Side-chain recognition between a helical minibinder and a polymer-forming cytoskeletal protein

The target was a protein from Pseudomonadota annotated as a polymer-forming cytoskeletal protein, and the sequence used may represent a single domain of it. The binder was a helical miniprotein of 87 residues.

Target sequence: MSIDGYFDINIKTPLGEKFATLHLISAGNDLTGEFITTKATFPINGSIDGNQITFTTQISISMGEINAQISGEVTEEGFSGEAKVLFGKLPIQGTRKPQI

Starting binder sequence: SRALRAAKRFLRALKKNKDKLSPSRYDWIRDSVEMMIEFLEKGSSYPRRVVLREAKFAMKYILEIVKDHPELKKEAEKLLKEIEKAQ

The predicted pose of the binder on its target:
Amino acid sequence: MSIDGYFDINIKTPLGEKFATLHLISAGNDLTGEFITTKATFPINGSIDGNQITFTTQISISMGEINAQISGEVTEEGFSGEAKVLFGKLPIQGTRKPQI
Amino acid sequence: SRALRAAKRFLRALKKNKDKLSPSRYDWIRDSVEMMIEFLEKGSSYPRRVVLREAKFAMKYILEIVKDHPELKKEAEKLLKEIEKAQ
């Protein structure tokens, strides 16, 4: 199972669900890629340990962008994890997009 | 500090009004504010300006969640003002 790919992700917030696309690119234990929203695309930088990933990026909220640490598990079906900010956590689930 | 006292006052109002919020909204707000209180009371490894900036962002988000609940809105606005004054 490869870490690499595109994932349609759903971030559950107290104000509702937010959707984005996660593009993961692995190089050994290093993780790069993009966090893609309707408003902007942000780079990601992080690490890989087996099927577990951790990376940082920016998340858009109603009052602007904040830095977040995202961690979770990648499978053939998708991604399951959370976004952590200084004063909060947001569950994240995602499905792997089919390659064409 | 005034921000610490305002945060404790907001937490009391939140608990009093628990039934007016969904469980997920209540839990999220409670956890966020309890962490603010811990950092304001006991300090943290983060610079004070970072803690206050992040508390400001969190309180703006919380205010949107509680804006239709008068007691919570009022106490959230008071807390936000004290965080801004402390910057």

The site on the target comprised three segments: K12 to L15, I61 to M63, and V85 to P91. Of these residues, P14, L15, I61, S62, M63, L86 and F87 lay in loops, and the rest in strands.

All structures were modeled, and every verdict on binding was a prediction drawn from the modeled interface, not a measurement. In each round, one or more mutations were made in the reference, meaning the best design up to that point, and the variant was compared with it. The first reference was the starting design, which could not be placed on the target with confidence.

Round 1. R25→S in binder helix 2, Y46→F in a loop and A55→Y in helix 3 were made together, and the variant came out behind in the prediction. The set removed a positive charge and a phenolic hydroxyl, and put a large ring in place of a methyl group. Neither design had a reliable placement on the target, so no contacts could explain the result and no single mutation could be blamed. The starting design remained the reference.

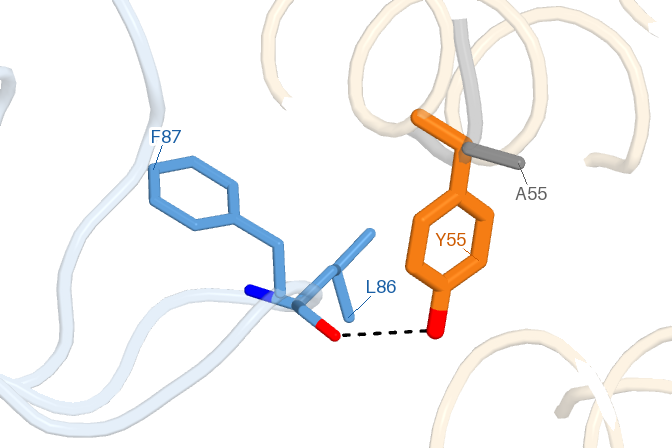
The binder's A55→Y near target L86 and F87, with the old side chain gray, the new one orange and target residues blue, as in all the close-ups. The close-ups each come from a single predicted structure, whose polar contacts are dashed; the text counts only contacts that most of the models share.

Round 2. S24→L, in helix 2, was predicted to be beneficial, and the variant became the reference. Where the serine design had lacked a dependable binding mode, this one settled on the target, with the leucine just grazing target T13 and P14. A nonpolar side chain plausibly suited the threonine methyl and proline ring better than a small hydroxyl group did. Leucine also favors helices more than serine does, which may have mattered given how light the contact was.

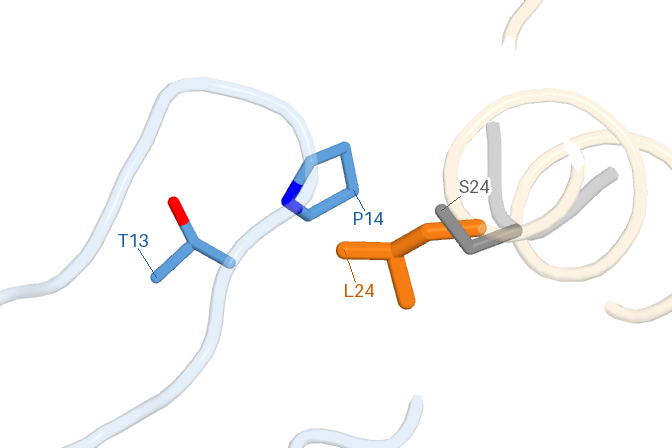
Position 24 of the binder, S24→L, beside target T13 and P14.

Round 3. With M35→S, in helix 2, computed binding went down, and the methionine was retained. Both side chains touched target F87, so the contact itself survived. Serine offers an aromatic ring much less nonpolar surface than methionine does, and thinner coverage of F87 may have been the cost in this background.

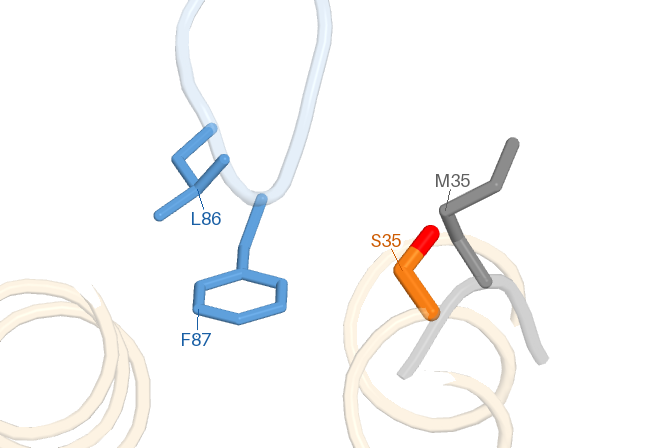
The binder mutation M35→S, shown with target L86 and F87.

Round 4. R25→L, in helix 2, gave a large predicted loss and was discarded. The arginine had rested against target P14 and formed a hydrogen bond to its backbone, whereas the leucine variant could no longer be positioned reliably. Arginine combines a long aliphatic stem with a tip that donates hydrogen bonds. Leucine offers only nonpolar surface, so the result suggested that the reach and polar tip helped to fix the binder at this loop.

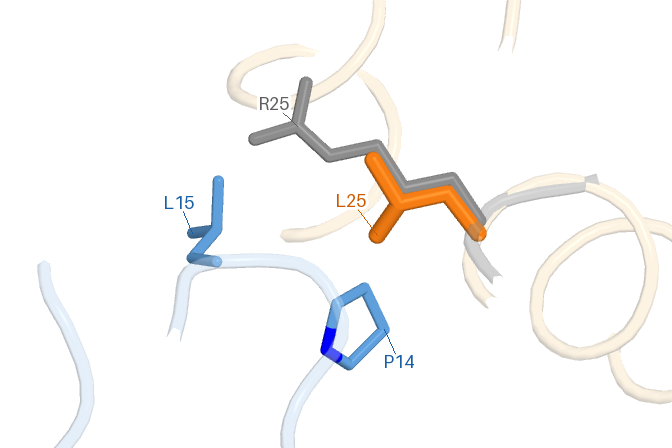
R25→L near target P14 and L15, with the variant laid onto the earlier design's pose.

Round 5. E54→Q, in helix 3, was predicted to destabilize the complex, and the reference stood. The glutamate had lain against target L86 and F87, but with glutamine the binding mode became uncertain. The two side chains are nearly the same size, which pointed to charge or hydrogen-bonding pattern as the relevant difference. Contacts with two nonpolar residues did not explain why that should matter.

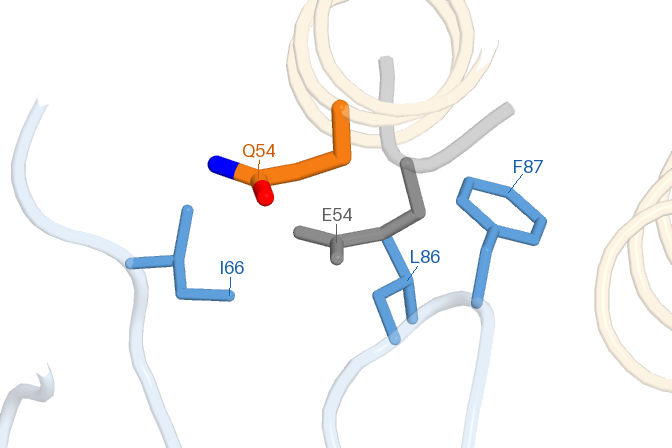
The binder's E54→Q, with target I66, L86 and F87.

Round 6. W28→F, in helix 2, came out ahead in the prediction and was carried forward. The tryptophan had sat against target P14, G88 and L90 and formed a hydrogen bond to the backbone of target K89. Phenylalanine gave up that bond but kept all the same packing partners, and binder L24 gained a contact with target K12. The hydrogen bond was apparently dispensable. Glycine leaves a backbone open to the approach of a flat ring, and the smaller ring may have fitted more comfortably between the proline and leucine.

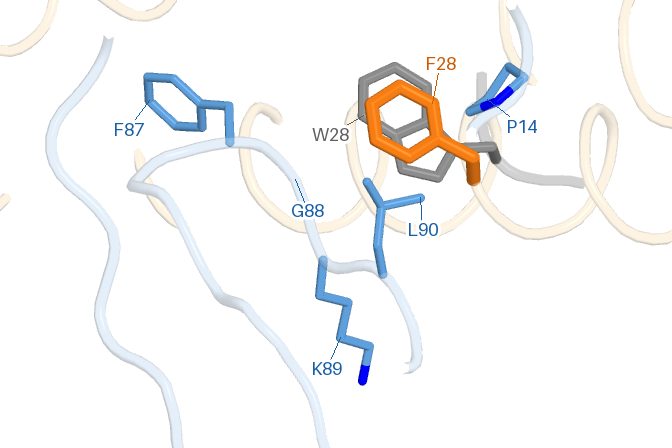
W28→F on the binder, among target P14, F87, G88, K89 and L90.

Round 7. Computed binding went up with V51→K, in helix 3, making this variant the new reference. Lysine touched target F87 as valine had, presumably through its methylene groups, and the visible changes lay elsewhere. Binder S32 moved its hydrogen bond from the backbone of target F87 to that of L86 while still lying against F87, and binder E54 formed a hydrogen bond to the F87 backbone. Meanwhile, binder Y46 left target L86, and binder Y61 lost a hydrogen bond to target T13. The benefit may therefore have come from a small reseating around the L86–F87 loop.

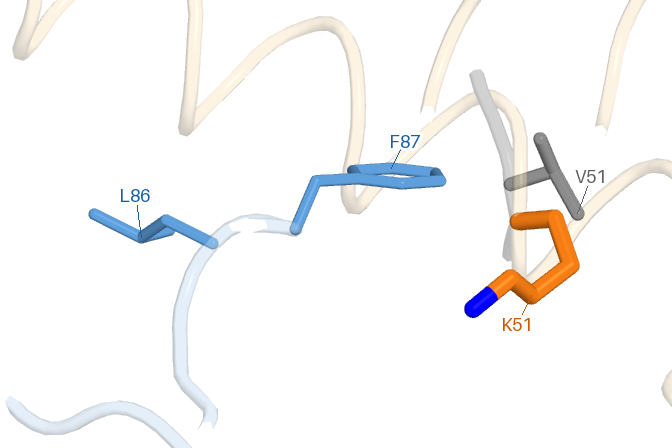
The binder mutation V51→K next to target L86 and F87.

Round 8. Y61→F, in helix 3, was predicted to be strongly deleterious, so the tyrosine stayed. It had contacted target P14, L15 and L86, while phenylalanine kept P14 and L15 but exchanged L86 for M63. Binder L24 came away from target T13 and P91, and the hydrogen bond from binder S32 returned to the F87 backbone. New contacts from binder F39 and Y46 to target L86 did not compensate. The tyrosine hydroxyl had no hydrogen bond to the target in the reference, so its value was not directly explained, although it may have helped to orient the ring and the binder with it.

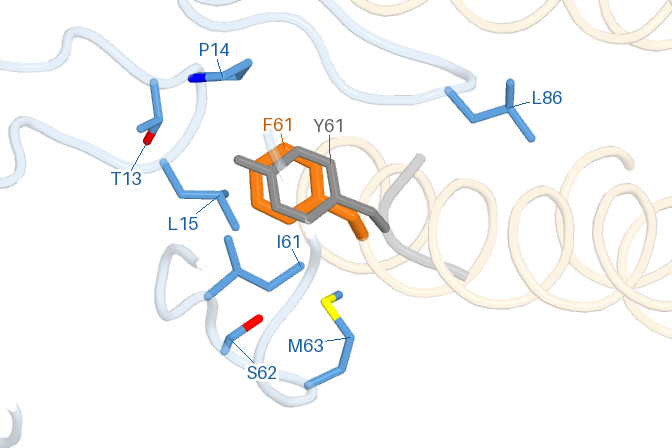
The binder's Y61→F, surrounded by target T13, P14, L15, I61, S62, M63 and L86.

Round 9. S32→H, in helix 2, sent computed binding sharply down and was not kept. Histidine still touched target F87 but lacked the serine's hydrogen bond to the backbone of target L86. Binder M36 and F39 both lost contact with F87, and binder E54 lost its bond to that residue's backbone, with only a contact between binder F57 and target I61 gained in return. The imidazole was probably too bulky for a position so close to the target's main chain, and held the loop away from the side chains that had enclosed it.

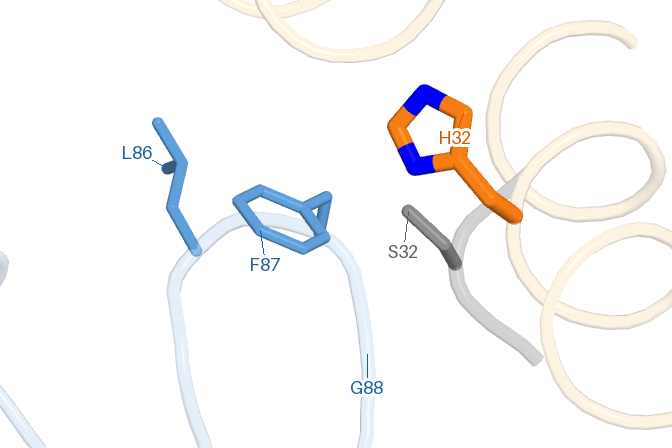
S32→H on the binder, facing target L86, F87 and G88.

Round 10. M35→S in helix 2, S44→P in a loop and F57→K in helix 3 together produced a predicted gain, and all three entered the reference. Position 35 still met target F87, position 57 still met target M63, and position 44 had no persistent contact with the target before or after. Binder E64 acquired a hydrogen bond to target S62, while binder K60 eased away from M63. Proline may have stiffened the binder's loop, and lysine could lie along the methionine while leaving its charge in solvent, but neither mutation was tested alone. Since M35→S had been unfavorable by itself in round 3, it was either outweighed here or better tolerated in the changed background.

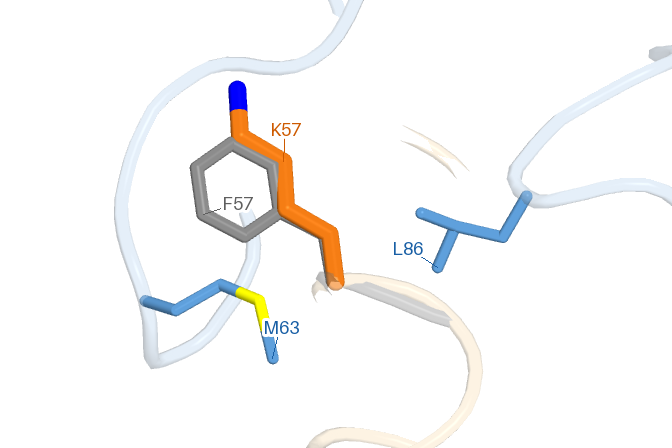
F57→K, one of this round's binder mutations, with target M63 and L86.

Round 11. F28→I, in helix 2, came out far behind in the prediction, leaving the reference unchanged. The phenylalanine had spanned target P14, G88 and L90, and with isoleucine no trustworthy arrangement of the complex emerged. Hydrophobicity alone was apparently insufficient. Isoleucine is shorter and branches near the backbone, so it probably could not reproduce the flat face that both tryptophan and phenylalanine had presented.

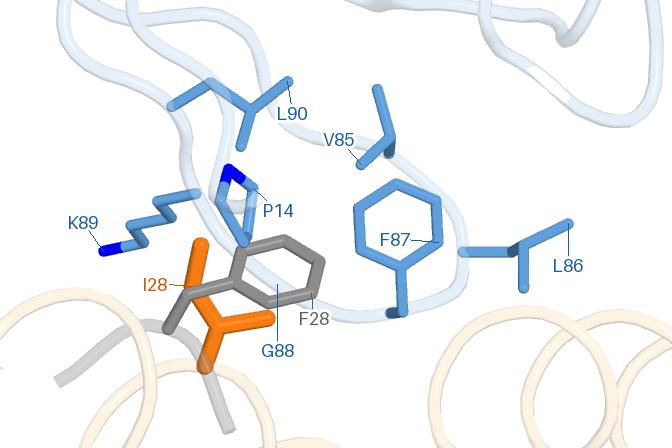
The binder mutation F28→I, with target P14 and V85 through L90.

Round 12. A58→Y, in helix 3, was predicted to be deleterious, and the alanine was retained. Alanine had touched only target L86, whereas tyrosine reached target M63, V85 and F87 and formed a hydrogen bond to the L86 backbone. However, binder F28 lost target G88, binder Y61 lost target L86, and binder S32 shifted its hydrogen bond from the L86 backbone to that of F87. The large ring seemed to win its own contacts by displacing ones that mattered more.

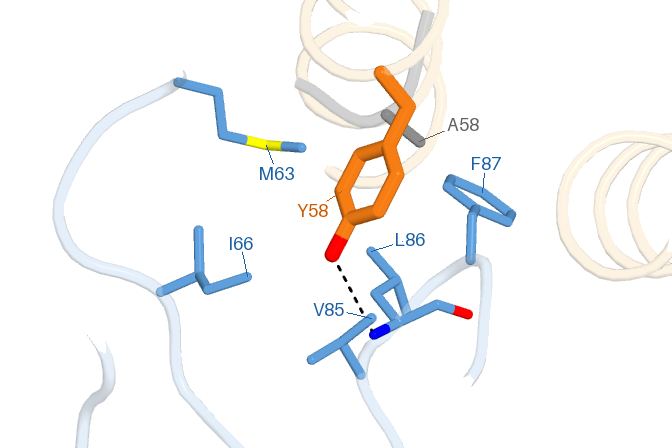
The binder's A58→Y among target M63, I66, V85, L86 and F87.

Round 13. K56→E, in helix 3, was predicted to be neutral and was not adopted. Neither side chain made lasting contact with the target. The indifference to a full charge reversal was consistent with a position outside the interface, where either of these polar, helix-compatible residues could serve.

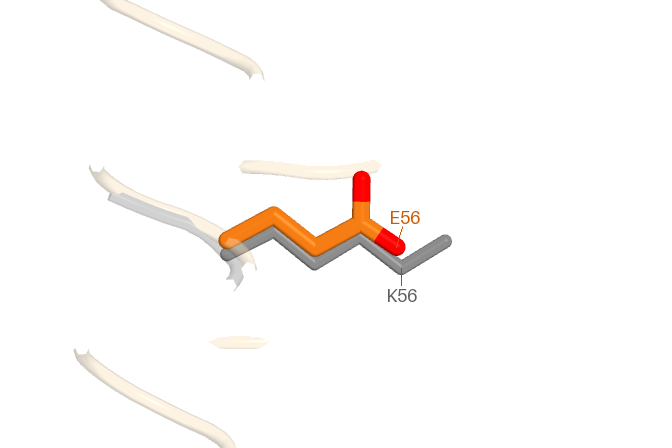
K56→E on the binder, with no target residue close enough to be drawn.

Round 14. D31→G and M36→F in helix 2, combined with K57→I in helix 3, gave a predicted loss, and none was carried forward. The aspartate had brushed target F87, G88 and K89, but glycine brushed only F87. Phenylalanine at 36 met F87 as methionine had, isoleucine at 57 added target L86 to the existing contact with M63, and binder S32 gained a hydrogen bond to the backbone of target G88. Glycine tends to weaken a helix, which may have offset these additions, but the three effects could not be separated.

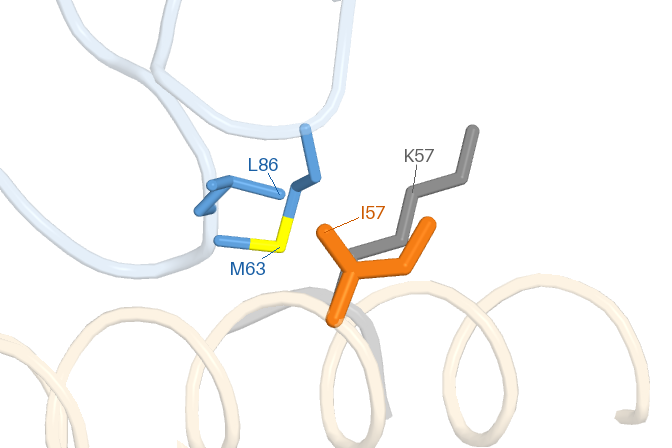
K57→I, one of this round's binder mutations, beside target M63 and L86.

Round 15. K60→I, in helix 3, left computed binding essentially unchanged, and the lysine stayed. Isoleucine turned a glancing contact with target M63 into a fuller one. Extra nonpolar contact at this edge of the site apparently added little, or was balanced by isoleucine's weaker preference for helices.

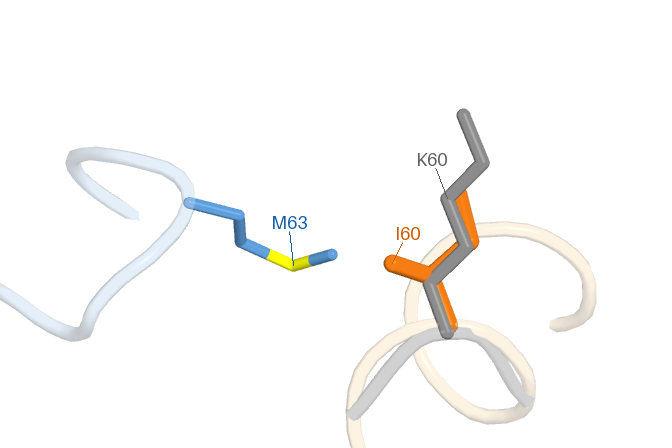
The binder mutation K60→I next to target M63.

Round 16. F28→E, in helix 2, was predicted to destabilize the complex severely and was rejected. With the ring removed from target P14, G88 and L90, the binder again had no well-defined position. A carboxylate would be costly to strip of water against this nonpolar patch. Because isoleucine had also fared badly here, the loss of aromatic shape was the explanation common to both results.

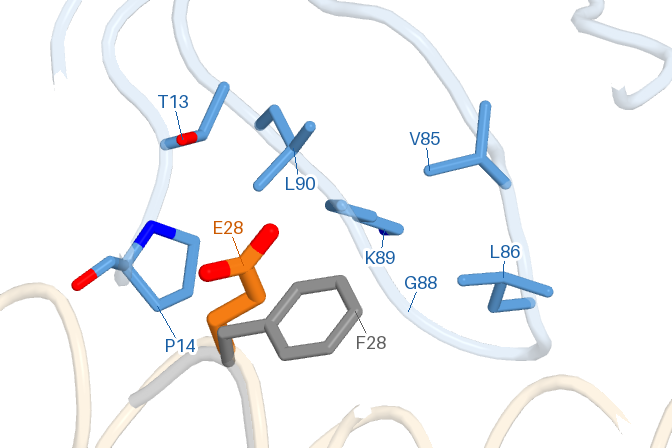
F28→E, with the variant laid onto the earlier design's pose, near target T13, P14, V85, L86, G88, K89 and L90.

The best design overall was the one from round 10, carrying S24→L, W28→F, M35→S, S44→P, V51→K and F57→K. It came out far ahead of the starting design in the prediction, and its interface was modeled with confidence.

Final binder sequence: SRALRAAKRFLRALKKNKDKLSPLRYDFIRDSVESMIEFLEKGPSYPRRVKLREAKKAMKYILEIVKDHPELKKEAEKLLKEIEKAQ

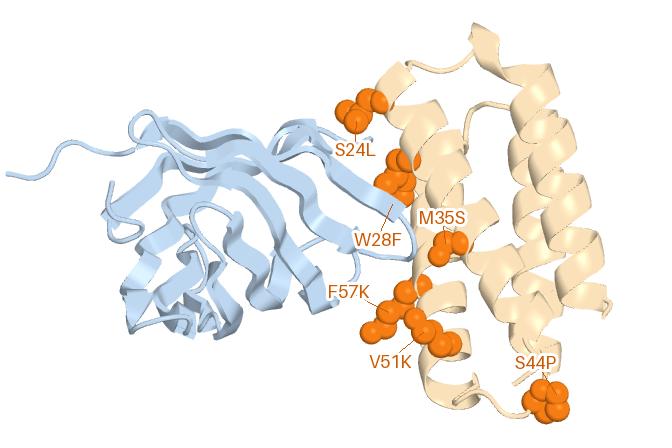
The whole final complex, with the target pale blue, the binder pale orange and the side chains that differ from the start shown as orange spheres.

The predictions favored a binder that held the target's L86–F87 loop between helices 2 and 3 while also covering the region around P14. On helix 2, they favored leucine at 24 against target K12, T13 and P91, arginine at 25 bonding to the P14 backbone, and an aromatic ring at 28, preferably phenylalanine, across P14, G88 and L90. A small serine at 32 bonded to the backbone of target L86, while binder S35, M36, F39, K51, E54 and A55 surrounded target F87. On helix 3, lysine was preferred to valine at 51, glutamate to glutamine at 54, and alanine to tyrosine at 58, against target L86. Tyrosine was strongly preferred to phenylalanine at 61, where it gathered target P14, L15, I61 and L86. Binder K57, E64 and I65 completed the interface, at target M63, at L15 and S62, and at P14 and L15, respectively.

The predictions disfavored bulk at binder positions 32 and 58, loss of the ring at 28, and removal of the polar or charged character of R25, E54 and Y61, whereas the substitutions tried at 56 and 60 made little difference. Added contacts did not reliably raise computed binding, and a close fit around the target's L86–F87 loop and P14 appeared to count for more.